A nanobody against a LuxR-family regulator from Nocardiaceae

The target, a LuxR C-terminal-related transcriptional regulator or possibly one domain of it: MRLSDREIEILRMWLMTESKAEVAACLHVTVATVSTHIARIREKYTRVGRPAPTKTALLVRALQDGVITIDEL

The starting nanobody (VHH): QVQLQESGGGLVQAGGSLRLSCAASGRDASTLDMGWFRQAPGKEREFVTAIRWDGSSRNYADSVKGRFTISRDNAKNTAYLQMNSLKPEDTAVYYCAGWSVRYERGITVKFYWGQGTQVTVSS

The two are predicted to dock like this:
């Protein structure tokens, strides 16, 4: 499984912020657009048998894959 | 490291106008993207508008497009929100926000928040 550079950007911002509204502000998009991107990222994890149904589960996957490190959080 | 000072809230009749201000101070205040979020009682804080640090780009929530205008004066590190044609639905605490995005070792973001100012629109 491979995330695009844009998907990595969105995922990292999501994991570093408290709300999707903050991500939307940083990316100059809507909250609905942020939600759509996060859903697509979760679908990619589900397709490879590594589901991430919660933000906590998604954080675990990102740490396992080196997308983000504990020092960055 | 950055402090945000908000002003301009209050009570206004429907159809009226208000102007909010947010002055940023501290190290790196001149390089912040700035904007407003709002929170009505019992609801989550929602995005209202943002302006890029250099003024090159602006973004608005659909619910405020055509009625609200964001601007900034970089000599004063201050953002302004002109709110026209106000509706009772605009009633909320308005929070100024500033943020920076850093690209070293990937994307990192830091948010700074003002204390909030009450805007109340009566019918």
């Amino acid at each position: 499984m491979r995330l695009s550079d844009r998907e990595i950007e969105i995922l990292r911002m999501w994991l570093m912020t408290e709300s999707k509204a903050e991500v939307a502000a940083c990316l100059h998009v809507t909250v609905a657009t942020v939600s759509t991107h996060i859903a697509r990222i979760r679908e990619k994890y589900t397709r490879v048998g590594r589901p991430a149904p919660t933000k906590t589960a998604l954080l675990v996957r990102a740490l396992q894959d080196g997308v983000i490190t504990i020092d960055e959080l | 490291q950055v402090q945000l000072q908000e002003s301009g809230g209050g009570l206004v009749q429907a159809g009226g106008s208000l102007r909010l201000s947010c002055a940023a101070s501290g190290r790196d205040a001149s390089t912040l993207d700035m904007g407003w979020f709002r929170q009505a009682p019992g609801k989550e804080r929602e995005f209202v508008t943002a302006i890029r640090w250099d003024g090159s780009s602006r973004n608005y929530a659909d619910s405020v497009k055509g009625r609200f205008t964001i601007s900034r004066d970089n000599a004063k590190n201050t953002a302004y929100l002109q709110m026209n044609s106000l509706k009772p639905e605009d009633t909320a605490v308005y929070y100024c926000a500033g943020w920076s995005v850093r690209y070293e070792r990937g994307i990192t973001v830091k948010f700074y928040w003002g204390q909030g100012t009450q805007v109340t629109v009566s019918s």

The site is largely helical. The binder's framework residues F37, F47 and W113 cover the target's A21, E22 and A25, while W99, V101, V109 and F111 of CDR3 gather around the target's C26. Also in CDR3, I107 and T108 reach the stretch from E9 to M16 of the target.

Numbering runs sequentially along each chain and follows no antibody scheme. All structures and outcomes here come from computation, and none was measured in an experiment. Each round makes substitutions in the binder and compares the result with the incumbent, the best design so far.

Round 1. F111→H replaces a CDR3 phenylalanine that rests against the target's E22 and C26. The modelled interface deteriorates sharply, and the starting design stays. The variant cannot be placed reliably, so there are no new contacts to read. Histidine is flat too, but smaller and more polar, which suggests that this spot needs a substantial nonpolar ring.

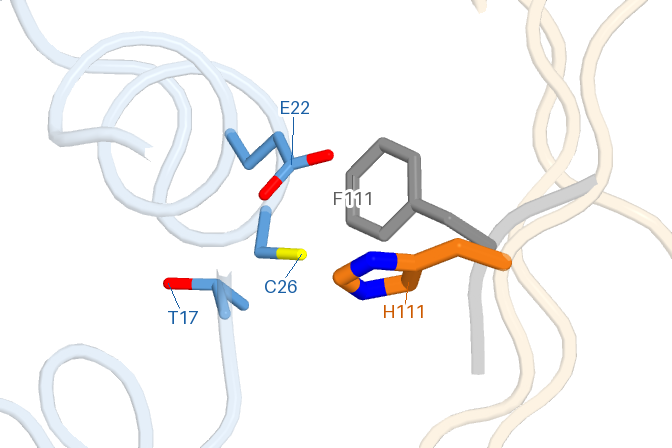
F111→H laid onto the earlier pose near the target's T17, E22 and C26, with the old side chain gray, the new one orange and target residues blue. The close-ups each come from a single predicted structure, whose polar contacts are dashed; the discussion ignores those that don't recur across predictions.

Round 2. G106→R puts a long, charged side chain on a CDR3 position that only grazes the target's R12. Predicted binding is improved, and this variant becomes the incumbent. R106 forms a salt bridge with the target's E72, hydrogen-bonds to the backbone of G66 and lies along R12, against which the binder's I107 now also rests. Two arginines so close might repel, but the carboxylate and backbone partners probably more than repay that cost.

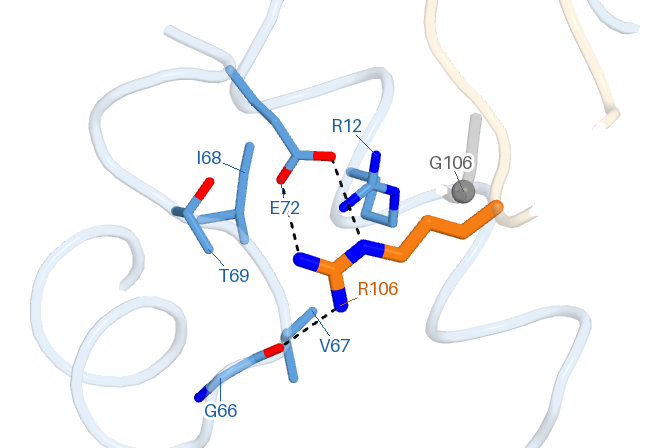
G106→R beside the target's R12, G66, V67, I68, T69 and E72.

Round 3. Y103→I, I107→V and F111→E come together in CDR3. Y103 brushes the target's E9 and L27; I107 contacts E9, R12 and M13, with a backbone hydrogen bond to R12; F111 sits against T17, E22 and C26. The variant comes out far behind in the prediction, with no dependable pose. Blame cannot be assigned, though a carboxylate in place of the ring beside the acidic E22 is an obvious suspect.

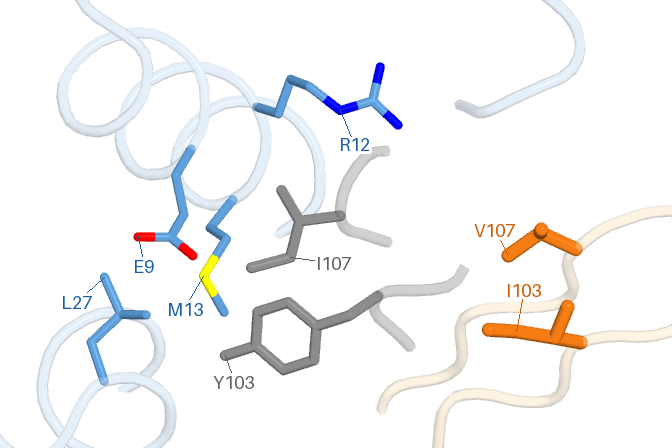
I107→V and Y103→I laid onto the earlier pose, with the target's E9, R12, M13 and L27.

Round 4. The same positions, with the same contacts, now receive Y103→F, I107→T and F111→L. Predicted binding is greatly reduced, and no trustworthy complex emerges. Leucine keeps position 111 nonpolar but gives up the ring, while threonine brings a hydroxyl to the place beside the target's M13. Either could be costly, and the round does not separate them.

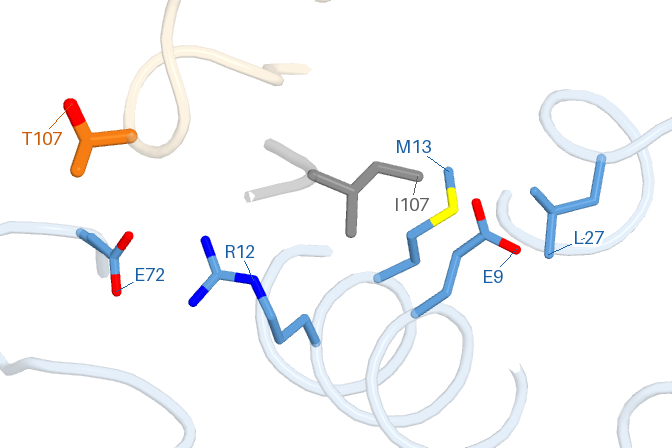
I107→T laid onto the earlier pose, with the target's E9, R12, M13, L27 and E72.

Round 5. Y103→E changes the tyrosine at the edge of the target's E9 and L27, and R106→Q changes the arginine that engages R12, G66 and E72. The modelled interface deteriorates, so the incumbent stands. E103 places a negative charge near E9. Q106 stays against R12 and hydrogen-bonds to it, but loses the links to G66 and E72. Both the added repulsion and the missing salt bridge plausibly contribute.

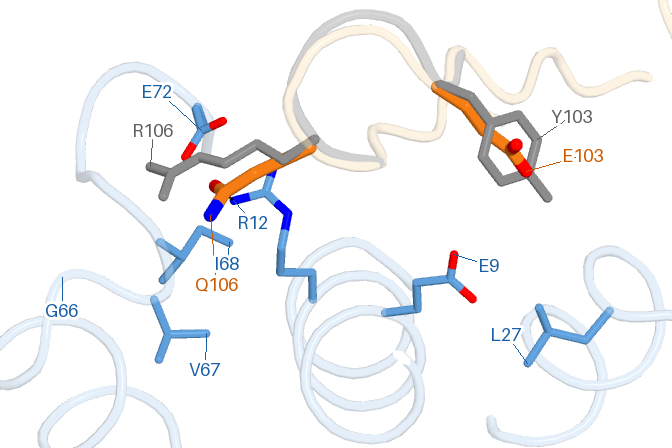
R106→Q and Y103→E with the target's E9, R12, L27, G66, V67, I68 and E72.

Round 6. Y103→R is paired with I107→L. The tyrosine has only its light touch on the target's E9 and L27, whereas the isoleucine lies against E9, R12 and M13. This design comes out ahead in the prediction, and both substitutions are carried forward. R103 makes a salt bridge with E9. L107 keeps the contacts with E9 and M13 and the backbone hydrogen bond to R12, though it no longer leans on R12. The new charge pair is an attractive explanation, but the leucine's share is unknown.

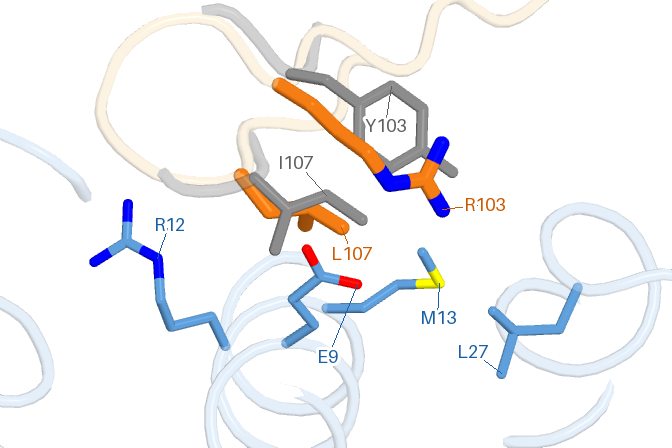
I107→L and Y103→R with the target's E9, R12, M13 and L27.

Round 7. W99→T, S100→A and R103→Y alter CDR3. W99 covers the target's A25 and C26, S100 has no lasting contact, and R103 pairs with E9. Predicted binding is much reduced, and the variant finds no convincing position on the target. Removing a large nonpolar surface and a salt bridge at once is probably more than the interface tolerates.

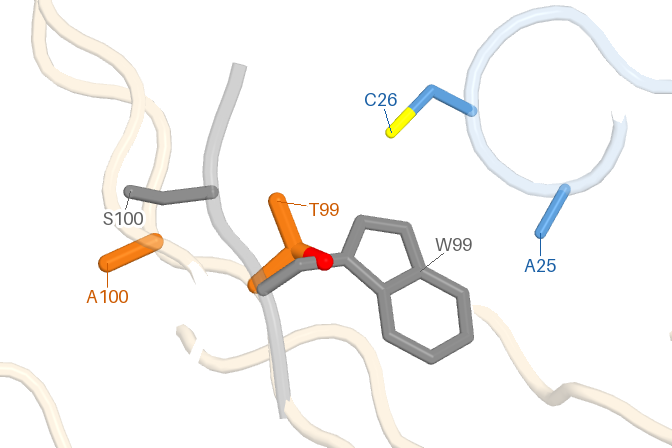
W99→T and S100→A laid onto the earlier pose, with the target's A25 and C26.

Round 8. W99→I, on its own, exchanges the tryptophan over the target's A25 and C26 for a smaller aliphatic side chain. In the prediction it falls far behind the incumbent. I99 hardly reaches either residue, and the binder's V101 loses its contact with C26. The binder's F37 gains a contact with A25, and its N59 one with H28. These gains apparently cannot make up for the thinner cover over C26.

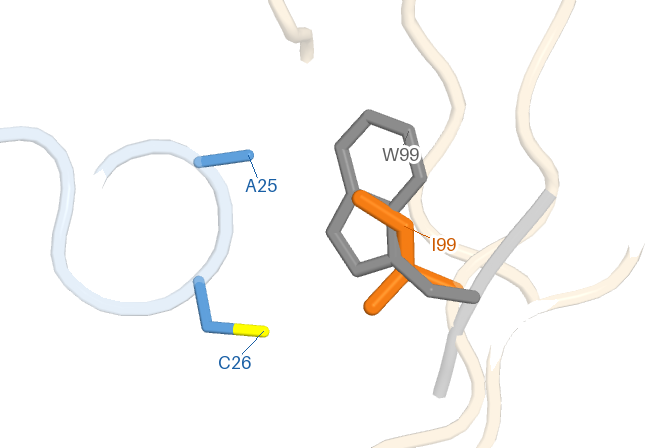
W99→I with the target's A25 and C26.

Round 9. R103→F and R106→G replace the two arginines introduced so far. R103 pairs with the target's E9; R106 lies along R12, pairs with E72 and hydrogen-bonds to the backbone of G66 and V67. The modelled interface deteriorates severely, leaving no reliable pose. Neither replacement can form a salt bridge, so the result fits the idea that these charges anchor the loop, without showing which matters more.

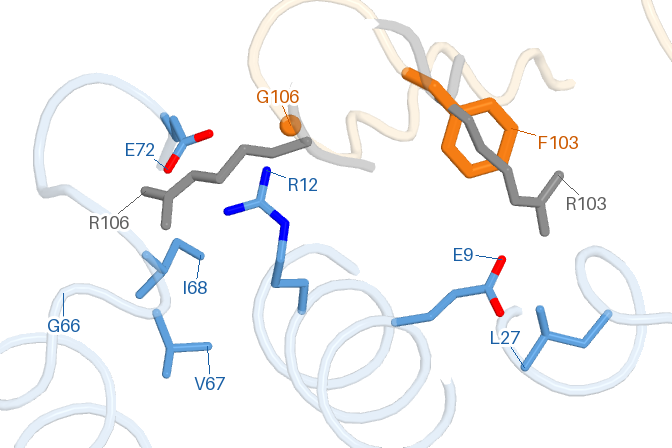
R106→G and R103→F with the target's E9, R12, L27, G66, V67, I68 and E72.

Round 10. T31→S, W99→I and T108→S are combined. T31, in CDR1, makes no steady contact, W99 covers the target's A25 and C26, and T108 rests on M16. Predicted binding is reduced, and the incumbent is kept. S31 stays clear of the target, S108 only skims M16, and I99 contacts A25. As in round 8, the binder's F37 and N59 gain A25 and H28 respectively, while V101 loses C26, although V109 now picks it up. The contacts do not clearly explain why the setback is milder than with W99→I alone.

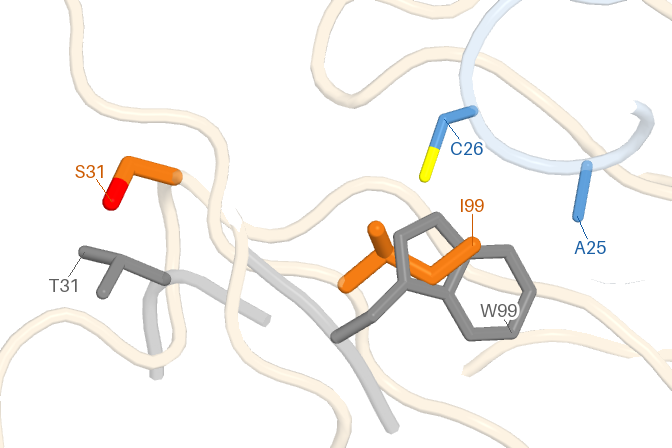
W99→I and T31→S, with the target's A25 and C26.

Round 11. R52→K swaps one basic residue for another at a CDR2 position with no steady hold on the target. Predicted binding is essentially unchanged, and the incumbent keeps its arginine. The lysine makes no lasting contact either, as one might expect of a conservative change outside the present interface.

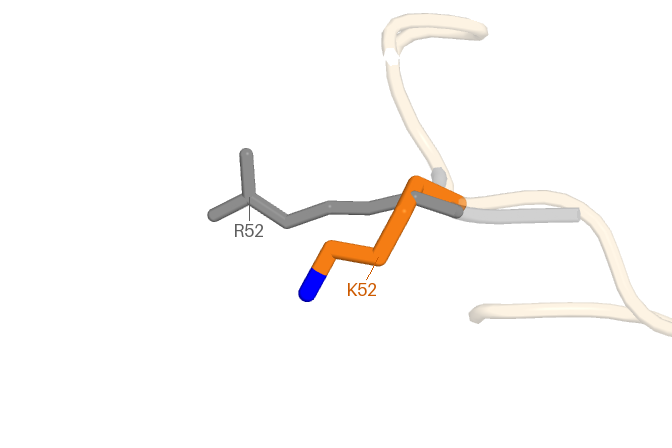
R52→K, with no target residue close enough to be drawn.

Round 12. R58→T in CDR2 accompanies W99→I and V101→I in CDR3. R58 has no steady contact, W99 covers the target's A25 and C26, and V101 touches M13 and C26. The modelled interface improves, and the new incumbent carries all three substitutions. T58 grazes H28, I99 grazes A25 and C26, and I101 sits against C26 but no longer M13. Elsewhere in the binder, F37 gains A25, V109 lets go of M13 and M16, and R52 now rests on H28 and hydrogen-bonds to the backbone of C26.

The smaller residue at 99 may let CDR2 approach, while the longer one at 101 preserves the C26 contact that valine lost in rounds 8 and 10. R58→T could also be helping, so the credit belongs to the combination.

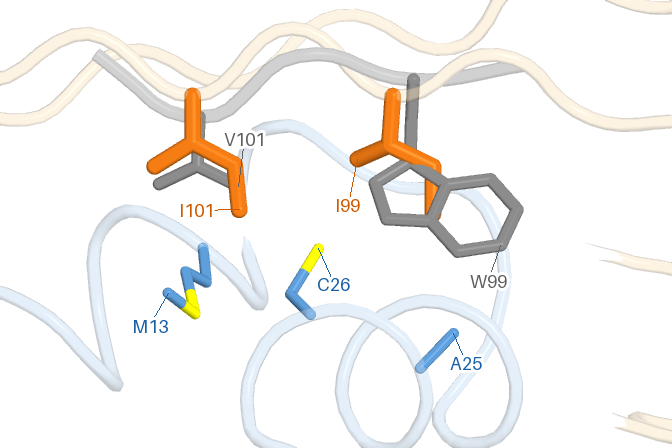
W99→I and V101→I with the target's M13, A25 and C26.

Round 13. I51→V shortens a CDR2 residue just within reach of the target's H28, and R106→K changes the arginine that contacts R12, G66, V67 and E72. The pair comes out behind in the prediction and is dropped. V51 touches H28 as lightly as before. K106 still lies along R12 and bonds to the backbone of G66, but loses V67 and the salt bridge with E72. Positive charge alone therefore seems insufficient, with arginine's reach and broad guanidinium group the likely difference.

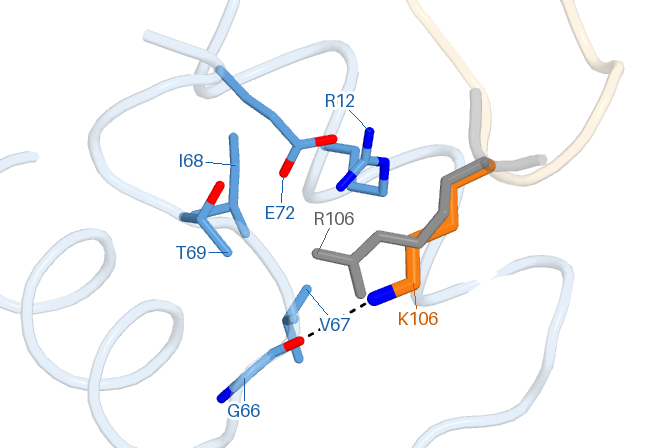
R106→K with the target's R12, G66, V67, I68, T69 and E72.

Round 14. N59→H, I101→T and V109→T are made together. N59, in CDR2, lies against the target's H28 and hydrogen-bonds to the backbone of V29, while I101 and V109 both contact C26. Predicted binding is reduced by a wide margin, and the pose is too uncertain to interpret. Hydroxyls in the nonpolar cluster around C26 may be responsible, as may the loss of the asparagine's amide.

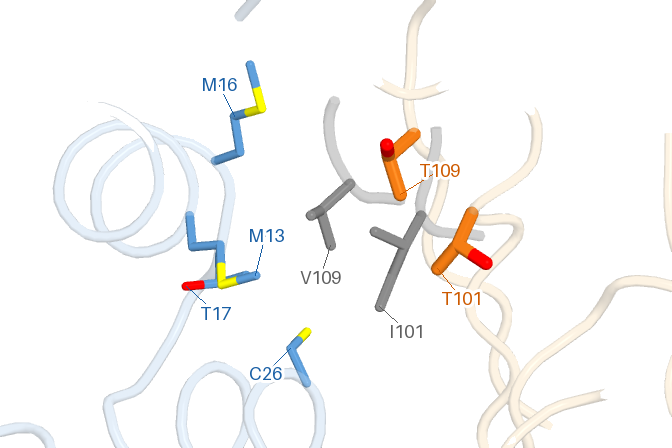
V109→T and I101→T laid onto the earlier pose, with the target's M13, M16, T17 and C26.

Round 15. S57→Y replaces a CDR2 serine that hydrogen-bonds to the target's H28. The variant comes out far behind in the prediction, without a credible pose. As this is the only change, the loss belongs to position 57. Tyrosine's hydroxyl sits much farther from the backbone, and its ring probably cannot fit where serine makes that bond.

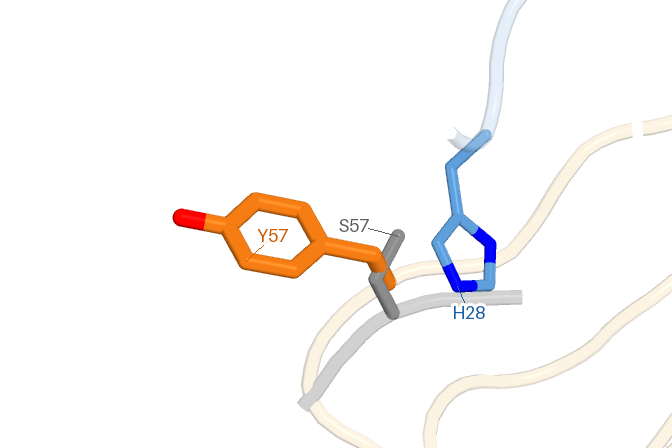
S57→Y laid onto the earlier pose beside the target's H28.

Round 16. A50→T and N59→T in CDR2 join L107→N in CDR3. A50 grazes the target's A25 and H28, N59 engages H28 and the backbone of V29, and L107 contacts E9 and M13 with a backbone hydrogen bond to R12. The modelled interface deteriorates markedly, and the incumbent holds. T50 contacts A25 and bonds to H28, while T59 touches H28 and V29 and bonds to the backbone of H28. However, the binder's R52 and S57 lose their contacts, and N107 only brushes M13 and M16. The binder's R106 takes over the backbone bond to R12, T108 gains E72 and V109 gains M13. The new contacts evidently do not compensate, perhaps because of the lost leucine, the rearranged CDR2 bonds, or both.

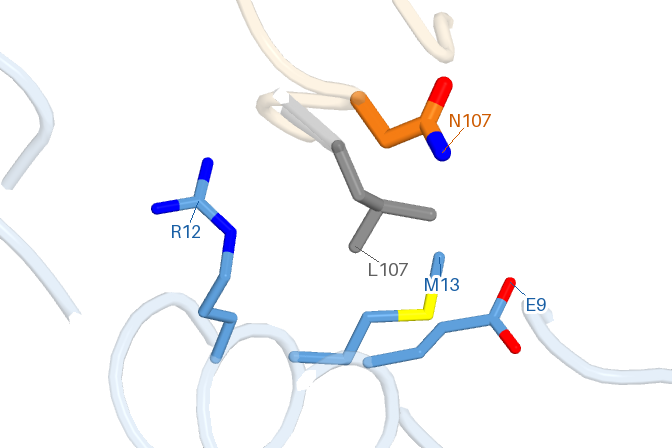
L107→N with the target's E9, R12 and M13.

The best design overall is that of round 12, carrying R58→T, W99→I, V101→I, Y103→R, G106→R and I107→L. Its interface is modelled with confidence, and its predicted binding is greatly improved over the start.

Its sequence: QVQLQESGGGLVQAGGSLRLSCAASGRDASTLDMGWFRQAPGKEREFVTAIRWDGSSTNYADSVKGRFTISRDNAKNTAYLQMNSLKPEDTAVYYCAGISIRRERRLTVKFYWGQGTQVTVSS

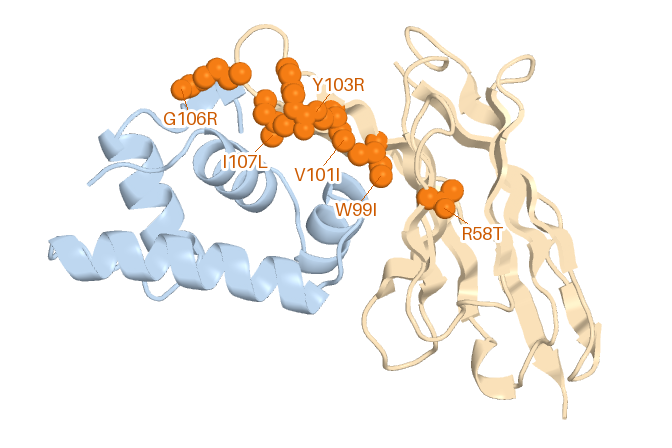
The whole final complex, with the target pale blue, the binder pale orange and the side chains that differ from the start as orange spheres.

For this target, the predictions favor a nonpolar centre with well-placed polar groups around it. The binder's I101, V109 and F111 surround the target's C26, and F37, F47 and W113 cover A21, E22 and A25. Position 111 does best as phenylalanine, and 107 as an aliphatic residue such as leucine against M13. Arginine is favored at 106, where it reaches E72 and the backbone of G66 and V67, and at 103, opposite E9, although only the gain at 106 was isolated. In CDR2, R52, a small S57 and N59 supply hydrogen bonds to the target's H28 and the neighbouring backbone.

The predictions argue against polar replacements in the nonpolar cluster or at 107, an acid facing the target's E9 or E22, lysine or glutamine at 106, and tyrosine at 57. They also discourage shrinking W99 by itself, since isoleucine there comes out ahead only in company with I101 and T58.